# Mutational analysis of a nanobody designed against a PP2 domain-containing protein

Target, a PP2 domain-containing protein: QNRLKMDPEEVEARKYLGLQVQLGHCLSYILPQADEKLLWPSYIPLFDQLVYGISLNNGAQKYYLNKQTNSNRVYIPPKSLNIAWGHDPRYWKWELLEEWDKRALLAVLIKVNWFDVRGSVKASLLSSRILYLVAFVVYFNEDAHGWHVPVNLVLKKPNGCKIESKVNIEGKPKGEYFEVDAGELILDNCGCGDSGIIEFAMYEHGSHEKRGLVMKGVILRSKASDGCPHANVK

Starting nanobody (VHH), numbered sequentially along the chain: QVQLVESGGGLVQSGDSLRLSCTASGRPVSALNTGWYRQAPGKRRELVADISVSGDIFYADSVKGRFTISRDNTKDTVYLQMNSLKPEDTAVYYCNAEDLRVLIEYWGKGTQVTVSS

The predicted pose of the binder on its target:
């Protein structure tokens, strides 16, 4: 007797996952880093798992696949950031927030003068030839104060190039999450295995006191791209 | 849960204008990153324009100068004004939203835009 042919949804899921490997989403590098048990070898449940989001490297990052745009996103929670004075409860507190059916610790700034939040992520988590926006996701609570001076943003690409900017976040509505853009990047290696490091920072070192910023984390989200950043004009 | 409903699609001639609307429910549009994507037959879905919670706007190169994204927070609506339409703009246009609070993306069901010669 012959087995019935494969479920059409399973065929489509296998095709899509195969295409993701071919297009440089580097799933072969990402899947071994997963914290949860992957639903391999069933492609449909694995695909749904990736779309829902999977935790990587002992909770250091969360990775999401977007089948509609053939893209991905990486989220870096505040516990994975280097937050100046972040361990000191005089200056920062860590609050549990239920996000859907999960809990997440967010870093809440009580007060500092030396505001400095930094992080990094392996370039191997990103796809080549896709434009990414790198942004800090933050929130002003009712105690927010001291943000009248623009904050400094740095994005350092694996090739050593830096983007430095100042961003004015004064006057953002309290009680709404917003992005503070560190910059955009395209990885110009045309394949999986880029070993470089992407670094990013948000800081303001003035002597005035800053309060009431809630750090949700950093997101690296894909956008459309028109080219390679290292292409030279002849 | 965020629901997105697109409207304003249709059949138009080359050079015409069309305005798409996307109404959000479940969350104020002021709390969402929102945008428009399009998908032509046989092609993958591509970003056309987006507007962040902070009001930062991005346009794909193929539509710069012809399309304008805007947002009316009192109506929870995002618009795409499409001028100087070309047959190459023929696609299903989808509204997209990202809720930064929970890091979840939402999609509308799409509205067809067809541009004839």
């Amino acid at each position: 007797q012959n087995r019935l042919k494969m479920d059409p949804e399973e065929v489509e899921a296998r095709k899509y996952l195969g295409l993701q490997v071919q297009l440089g989403h580097c799933l072969s590098y990402i899947l071994p880093q997963a914290d949860e048990k992957l639903l391999w070898p069933s492609y449909i449940p694995l695909f749904d798992q990736l779309v829902y989001g999977i935790s990587l490297n002992n909770g250091a990052q969360k990775y999401y696949l977007n089948k509609q745009t053939n893209s991905n996103r990486v989220y870096i929670p505040p516990k994975s950031l280097n937050i100046a004075w972040g361990h000191d409860p005089r200056y920062w507190k860590w609050e549990l927030l239920e996000e859907w059916d999960k809990r997440a610790l967010l870093a809440v700034l009580i007060k500092v003068n030396w505001f400095d939040v930094r992080g990094s992520v392996k370039a191997s988590l990103l796809s080549s030839r896709i434009l990414y926006l790198v942004a800090f996701v933050v929130y002003f609570n009712e105690d927010a104060h001291g943000w009248h001076v623009p904050v400094n943003l740095v994005l350092k690409k694996p090739n050593g190039c830096k983007i430095e900017s100042k961003v004015n976040i004064e006057g953002k509505p309290k009680g709404e999450y917003f992005e503070v853009d560190a910059g955009e990047l395209i990885l110009d290696n045309c394949g999986c295995g880029d070993s470089g490091i992407i670094e990013f920072a948000m800081y303001e070192h003035g002597s005035h006191e800053k309060r009431g910023l809630v750090m949700k984390g950093v997101i690296l989200r894909s956008k459309a791209s028109d080219g390679c950043p290292h292409a030279n004009v002849k | 849960q965020v629901q997105l409903v697109e409207s304003g699609g249709g059949l138009v001639q080359s050079g015409d204008s069309l305005r798409l609307s996307c109404t959000a429910s479940g969350r104020p549009v002021s709390a969402l990153n929102t945008g428009w994507y399009r998908q032509a037959p046989g092609k993958r879905r591509e970003l056309v324009a987006d507007i962040s919670v902070s009001g930062d706007i991005f346009y794909a190169d193929s539509v710069k100068g012809r399309f304008t994204i805007s947002r009316d927070n009192t109506k929870d609506t995002v618009y795409l004004q499409m001028n100087s339409l070309k047959p190459e703009d023929t696609a299903v246009y989808y509204c997209n939203a990202e809720d930064l609070r929970v890091l979840i993306e939402y999609w509308g069901k799409g509205t067809q835009v067809t541009v004839s010669s």

All structures and effects described here are computational predictions and may not reflect real binding.

## 1. Candidate 1

Ser30 to Phe, Ser52 to Lys and Leu103 to Val shift predicted binding sharply downward from the template (the best design so far, here the starting nanobody). In CDR1, Phe30 rests against target Glu176, which serine only grazes. In CDR2, Lys52 gains a salt bridge to target Glu179 but approaches the like-charged Arg221, while Ser54 loses its hydrogen bond to target Lys172. In CDR3, the shorter Val103 retains contact with target Arg73 and Tyr75 but not Lys216. Repulsion and lost contacts may outweigh the gains, and the template stands.

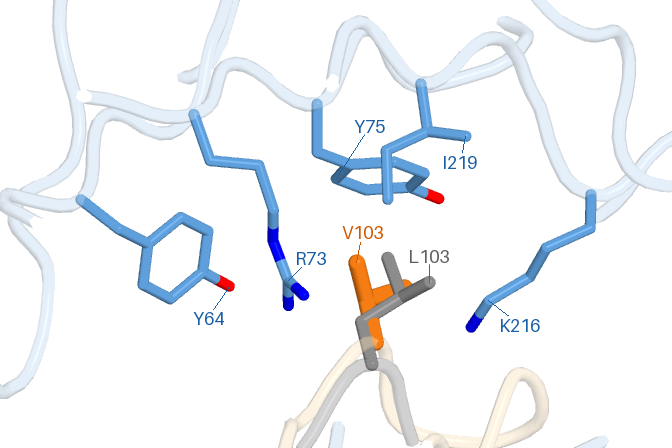
Leu103 to Val near target Arg73, Tyr75 and Lys216, with the old side chain gray, the new one orange and target residues blue. Dashes in these pictures mark polar contacts in a single prediction; the discussion ignores those that don't recur across predictions.

## 2. Candidate 2

The binder with Asn33 to Thr and Ser54 to Asn is predicted to underperform the template by a wide margin. In the template, Asn33 (CDR1) hydrogen-bonds to target Glu179, and Ser54 to target Lys172. Both replacements are polar but differ in reach, which could disrupt these bonds. The candidate has no reliable pose in which to check this and is dropped.

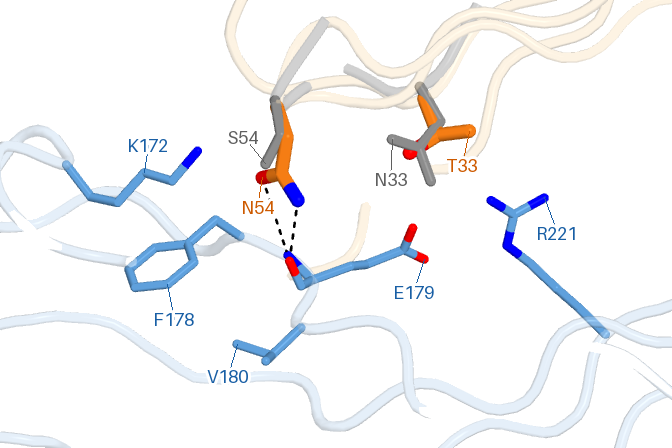
Ser54 to Asn and Asn33 to Thr, with target Lys172 and Glu179.

## 3. Candidate 3

Asp56 to Ser, Leu100 to Met and Arg101 to Pro greatly reduce predicted affinity, leaving the binding mode unresolved. Serine removes a CDR2 charge near target Asp181, but the other mutations disturb CDR3. Leu100 normally nestles among target Val137, Tyr177, Phe178 and Glu179, while Arg101 lies against target Tyr177 and makes a backbone hydrogen bond to Lys216. Flexible methionine may fit less well, and proline restricts the backbone. The template is retained.

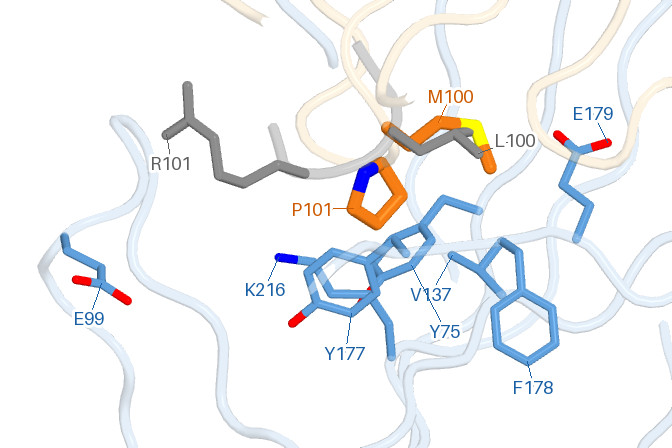
Leu100 to Met and Arg101 to Pro, with target Val137, Tyr177, Phe178 and Lys216.

## 4. Candidate 4

With Asn33 to Leu, Thr34 to Val and Ser54 to Asp, modelled binding moves steeply downward. Leu33 gives up the hydrogen bond to target Glu179 and only brushes that residue and Arg221. Position 34 makes no stable contact in either form. Asp54 turns the hydrogen bond to target Lys172 into a salt bridge, and Arg101 gains another with target Glu99. These contacts do not readily explain so large a decline. No mutation is kept.

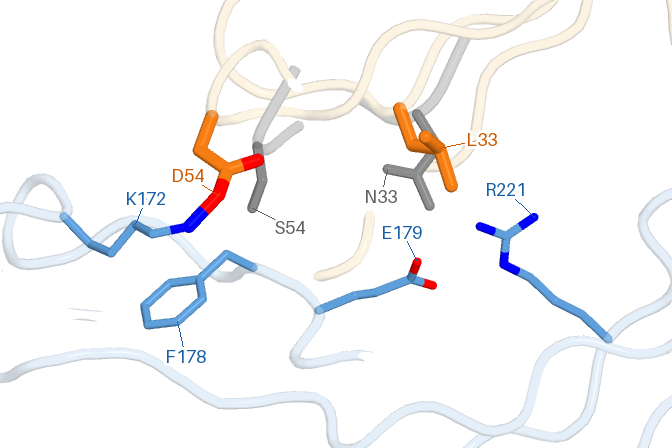
Ser54 to Asp and Asn33 to Leu, with target Lys172, Glu179 and Arg221.

## 5. Candidate 5

The binder with Ser54 to Glu, Leu103 to Ser and Glu105 to Lys is expected to fall far short of the template, and cannot be placed reliably. Glutamate adds length and charge beside target Lys172. Serine removes most of the side chain that meets target Tyr75 and Lys216. Lysine reverses the charge of a CDR3 residue that hydrogen-bonds to target Asn66. Any of these could be responsible, and all are discarded.

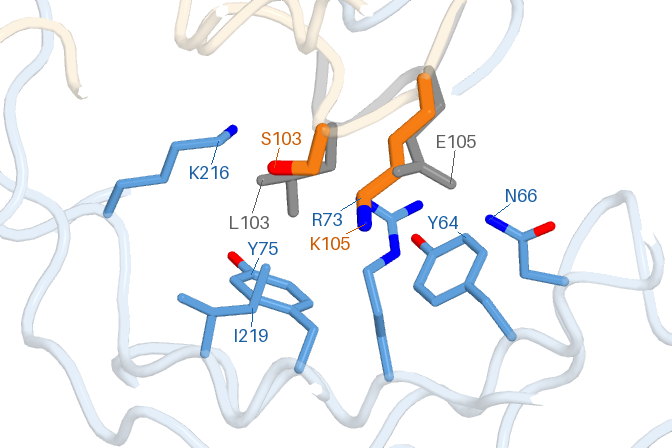
Leu103 to Ser and Glu105 to Lys, overlaid on the template's pose, with target Asn66, Arg73, Tyr75 and Lys216.

## 6. Candidate 6

Val53 to Thr, Asp56 to Asn and Val102 to Thr enhance predicted affinity. In CDR2, Thr53 keeps valine's contact with target Phe178 and adds a hydrogen bond to the Glu179 backbone, while neutral Asn56 removes the like-charge pairing with target Asp181. In CDR3, Thr102 settles against target Trp100, whereas valine only skims Glu99. Binder Asp50 also gains a salt bridge to target Lys223, and Glu105 meets target Arg73, although Ser54 loses its bond to Lys172. The contributions cannot be separated. This candidate becomes the template.

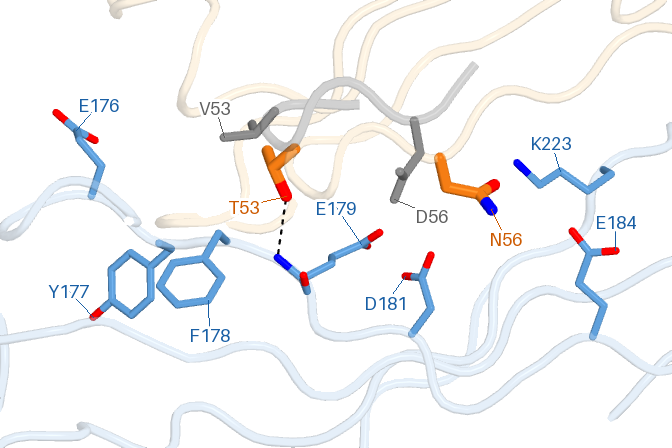
Val53 to Thr and Asp56 to Asn, with target Phe178, Glu179 and Asp181.

## 7. Candidate 7

Ser30 to Met, Asn33 to Glu and Leu100 to Trp send predicted binding far downward, with no dependable pose. Ser30 has little contact to lose. Glu33, however, would place a negative charge beside target Glu179, asparagine's hydrogen-bond partner, and tryptophan may be too bulky for the site by target Val137 and Phe178. Candidate 6 remains the template.

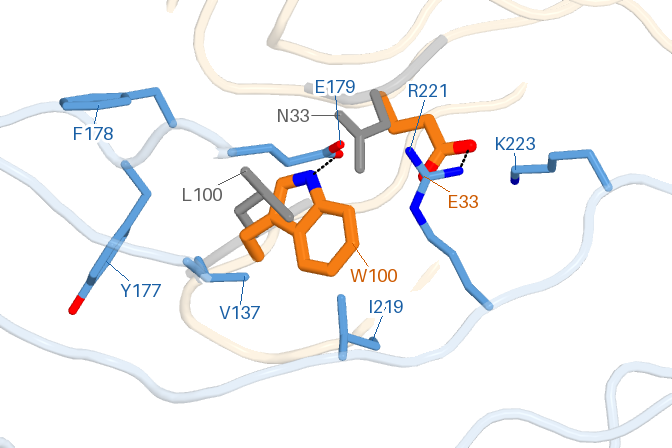
Leu100 to Trp and Asn33 to Glu, with target Val137, Phe178 and Glu179.

## 8. Candidate 8

The binder with Asn33 to Asp, Thr53 to Val and Leu103 to Phe underperforms the template in prediction. Asp33 forms a salt bridge to target Arg221 but faces Glu179 as a like charge, without the former hydrogen bond. Val53 cannot bond to the target Glu179 backbone, although Ser54 takes over that role. Phe103 keeps leucine's contacts and also reaches target Ile219. Repulsion at position 33 is a plausible but untested cause, and the candidate is set aside.

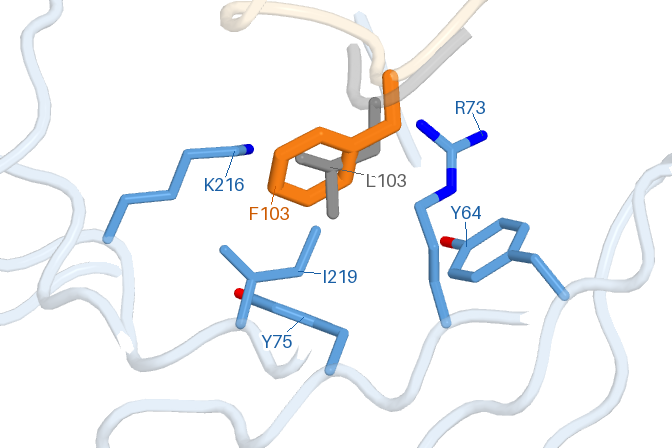
Leu103 to Phe, with target Tyr75, Lys216 and Ile219.

## 9. Candidate 9

Ser54 to Asp, Phe58 to Ile and Leu103 to His strongly reduce computed affinity. Asp54 pairs with target Lys172 but replaces a hydrogen bond to target Asp181 with a like-charge encounter. Ile58 (CDR2) still touches target Lys223 but loses Leu131. His103 adds contact with target Tyr64 and a hydrogen bond to Lys216. Meanwhile, Thr53 parts from target Phe178 and Leu100 from target Val137, suggesting that lost nonpolar contact outweighs the polar gains. The template is unchanged.

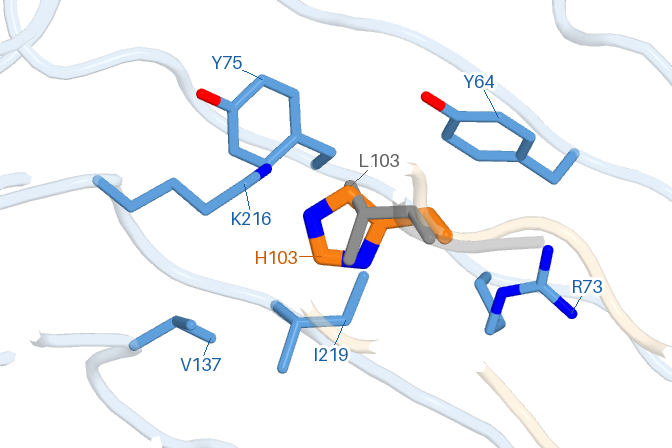
Leu103 to His, with target Tyr64, Tyr75 and Lys216.

## 10. Candidate 10

For Pro28 to Asp, Arg101 to Glu and Leu103 to Trp, the predicted direction of binding is downward. Asp28 (CDR1) brings a like charge to target Glu176, which proline hardly contacts. Glu101 preserves arginine's contacts with target Tyr177 and Lys216. Trp103 extends to target Val137 and Ile219 but forfeits the backbone hydrogen bond to Arg73, from which Glu105 also separates. The large ring may displace CDR3. These mutations are not carried forward.

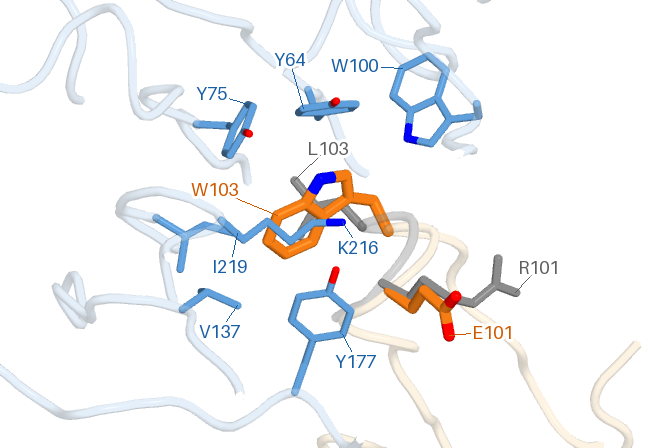
Leu103 to Trp and Arg101 to Glu, with target Tyr75, Val137, Tyr177 and Ile219.

## 11. Candidate 11

The binder with Glu98 to Leu and Ile104 to Gln, both in CDR3, is predicted to outbind the template. Leu98 trades a salt bridge with target Arg73 for packing against it, and removes a negative charge near target Glu179. Where isoleucine has no lasting contact, Gln104 lies against target Tyr52 and hydrogen-bonds to its backbone. Ser54 replaces Thr53 in bonding to the target Glu179 backbone, and Thr53 slips away from Phe178. Reduced repulsion, the new anchor or both may account for the gain. This is the new template.

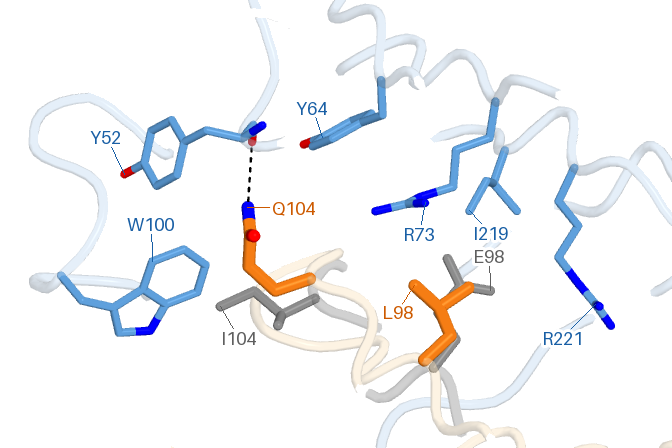
Glu98 to Leu and Ile104 to Gln, with target Tyr52 and Arg73.

## 12. Candidate 12

Asn33 to Ile, Thr53 to Val and Asn56 to Asp raise modelled affinity. Ile33 exchanges the hydrogen bond to target Glu179 for packing against Glu179 and Arg221. Leucine only brushed these residues in candidate 4, so shape may matter, though the backgrounds differ. Val53 restores contact with target Phe178, and Ser54 leaves the Glu179 backbone to rest against Lys172. Asp56 swaps a hydrogen bond to target Asp181 for a like-charge pairing, which better packing may offset. All these mutations enter the template.

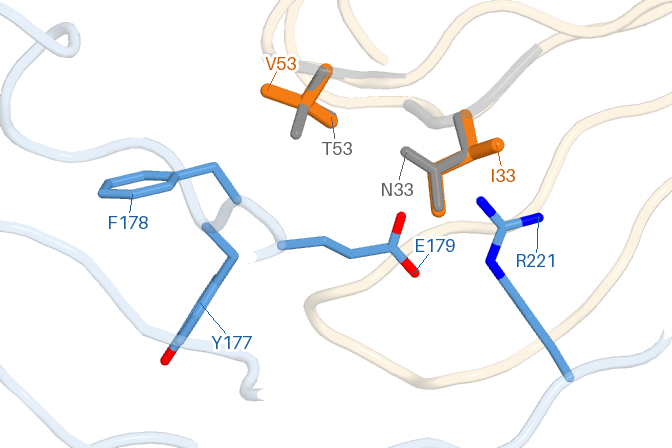
Asn33 to Ile and Thr53 to Val, with target Phe178, Glu179 and Arg221.

## 13. Candidate 13

Leu100 to Ile, Leu103 to Gly and Glu105 to Ile drive expected binding steeply downward, and no credible pose emerges. Ile100 alters the branching beside target Val137 and Phe178. Gly103 removes the side chain lying against target Tyr64, Tyr75 and Lys216. Ile105 can form neither glutamate's hydrogen bond to target Asn66 nor its salt bridge to Arg73. CDR3 probably loses several supports at once, and the template holds.

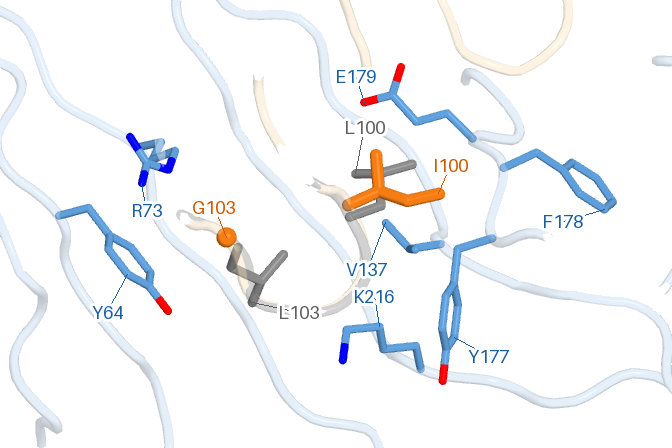
Leu100 to Ile and Leu103 to Gly, overlaid on the template's pose, with target Tyr64, Val137, Phe178 and Lys216.

## 14. Candidate 14

The binder with Leu98 to Glu and Thr102 to Val is predicted to trail the template substantially. Glu98 regains its salt bridge to target Arg73, and Val102 touches target Glu99 as well as Trp100. However, Gln104 abandons target Tyr52 for a hydrogen bond to target Lys102, and framework Arg45 loses its hydrogen bond to target Gln68. A shift in CDR3 may underlie the decline, which cannot be assigned to either reversion alone. Neither is kept.

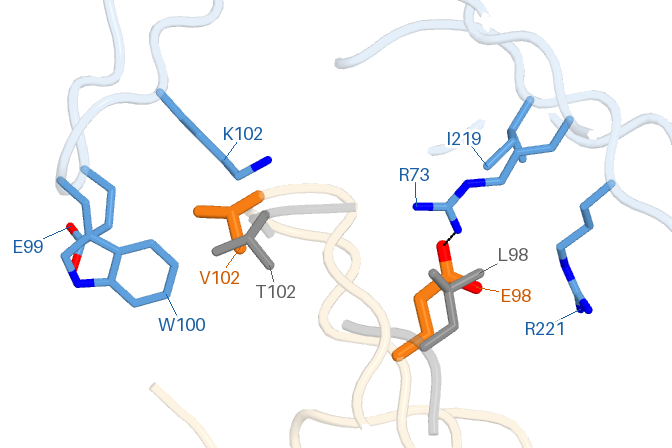
Thr102 to Val and Leu98 to Glu, with target Arg73, Glu99, Trp100 and Lys102.

## Final design and interface preferences

Candidate 12 is the best design overall, with a confidently modelled interface and far better predicted binding than the start. Its net mutations are Asn33 to Ile, Glu98 to Leu, Val102 to Thr and Ile104 to Gln.

Final sequence: QVQLVESGGGLVQSGDSLRLSCTASGRPVSALITGWYRQAPGKRRELVADISVSGDIFYADSVKGRFTISRDNTKDTVYLQMNSLKPEDTAVYYCNALDLRTLQEYWGKGTQVTVSS

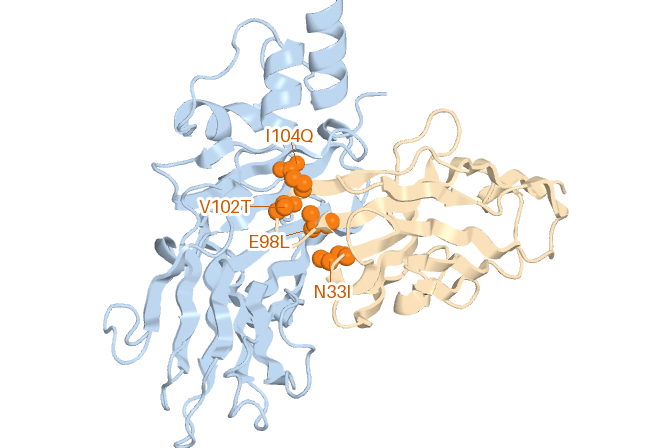
The final complex, with the target pale blue, the binder pale orange and side chains differing from the start as orange spheres.

No mutation is tested alone, so these preferences are inferred. In CDR3, the predictions favor medium-sized nonpolar side chains: Leu100 by target Val137 and Phe178, Leu103 by target Tyr75 and Lys216, and Leu98 against target Arg73. They also favor polar residues alongside: Thr102 at target Trp100, Gln104 at target Tyr52, and acidic Glu105 at target Asn66 and Arg73.

Elsewhere, the favored design sets branched, nonpolar Ile33 against target Glu179 and Arg221, small Ser54 by target Lys172, and aromatic Phe58 against target Leu131 and Lys223. Positions 53 and 56 tolerate both Val with Asp and Thr with Asn. Unvaried residues complete the interface: Asp50 pairs with target Arg221 and Lys223, and framework Tyr37, Arg45 and Trp107 meet target Gln68 and Thr69.

The predictions argue against replacing Leu100 or Leu103, enlarging Ser54, or placing an acid at position 33, since every such candidate fares worse. An added salt bridge does not by itself signal better predicted binding, particularly where the new charge also approaches a like charge on the target.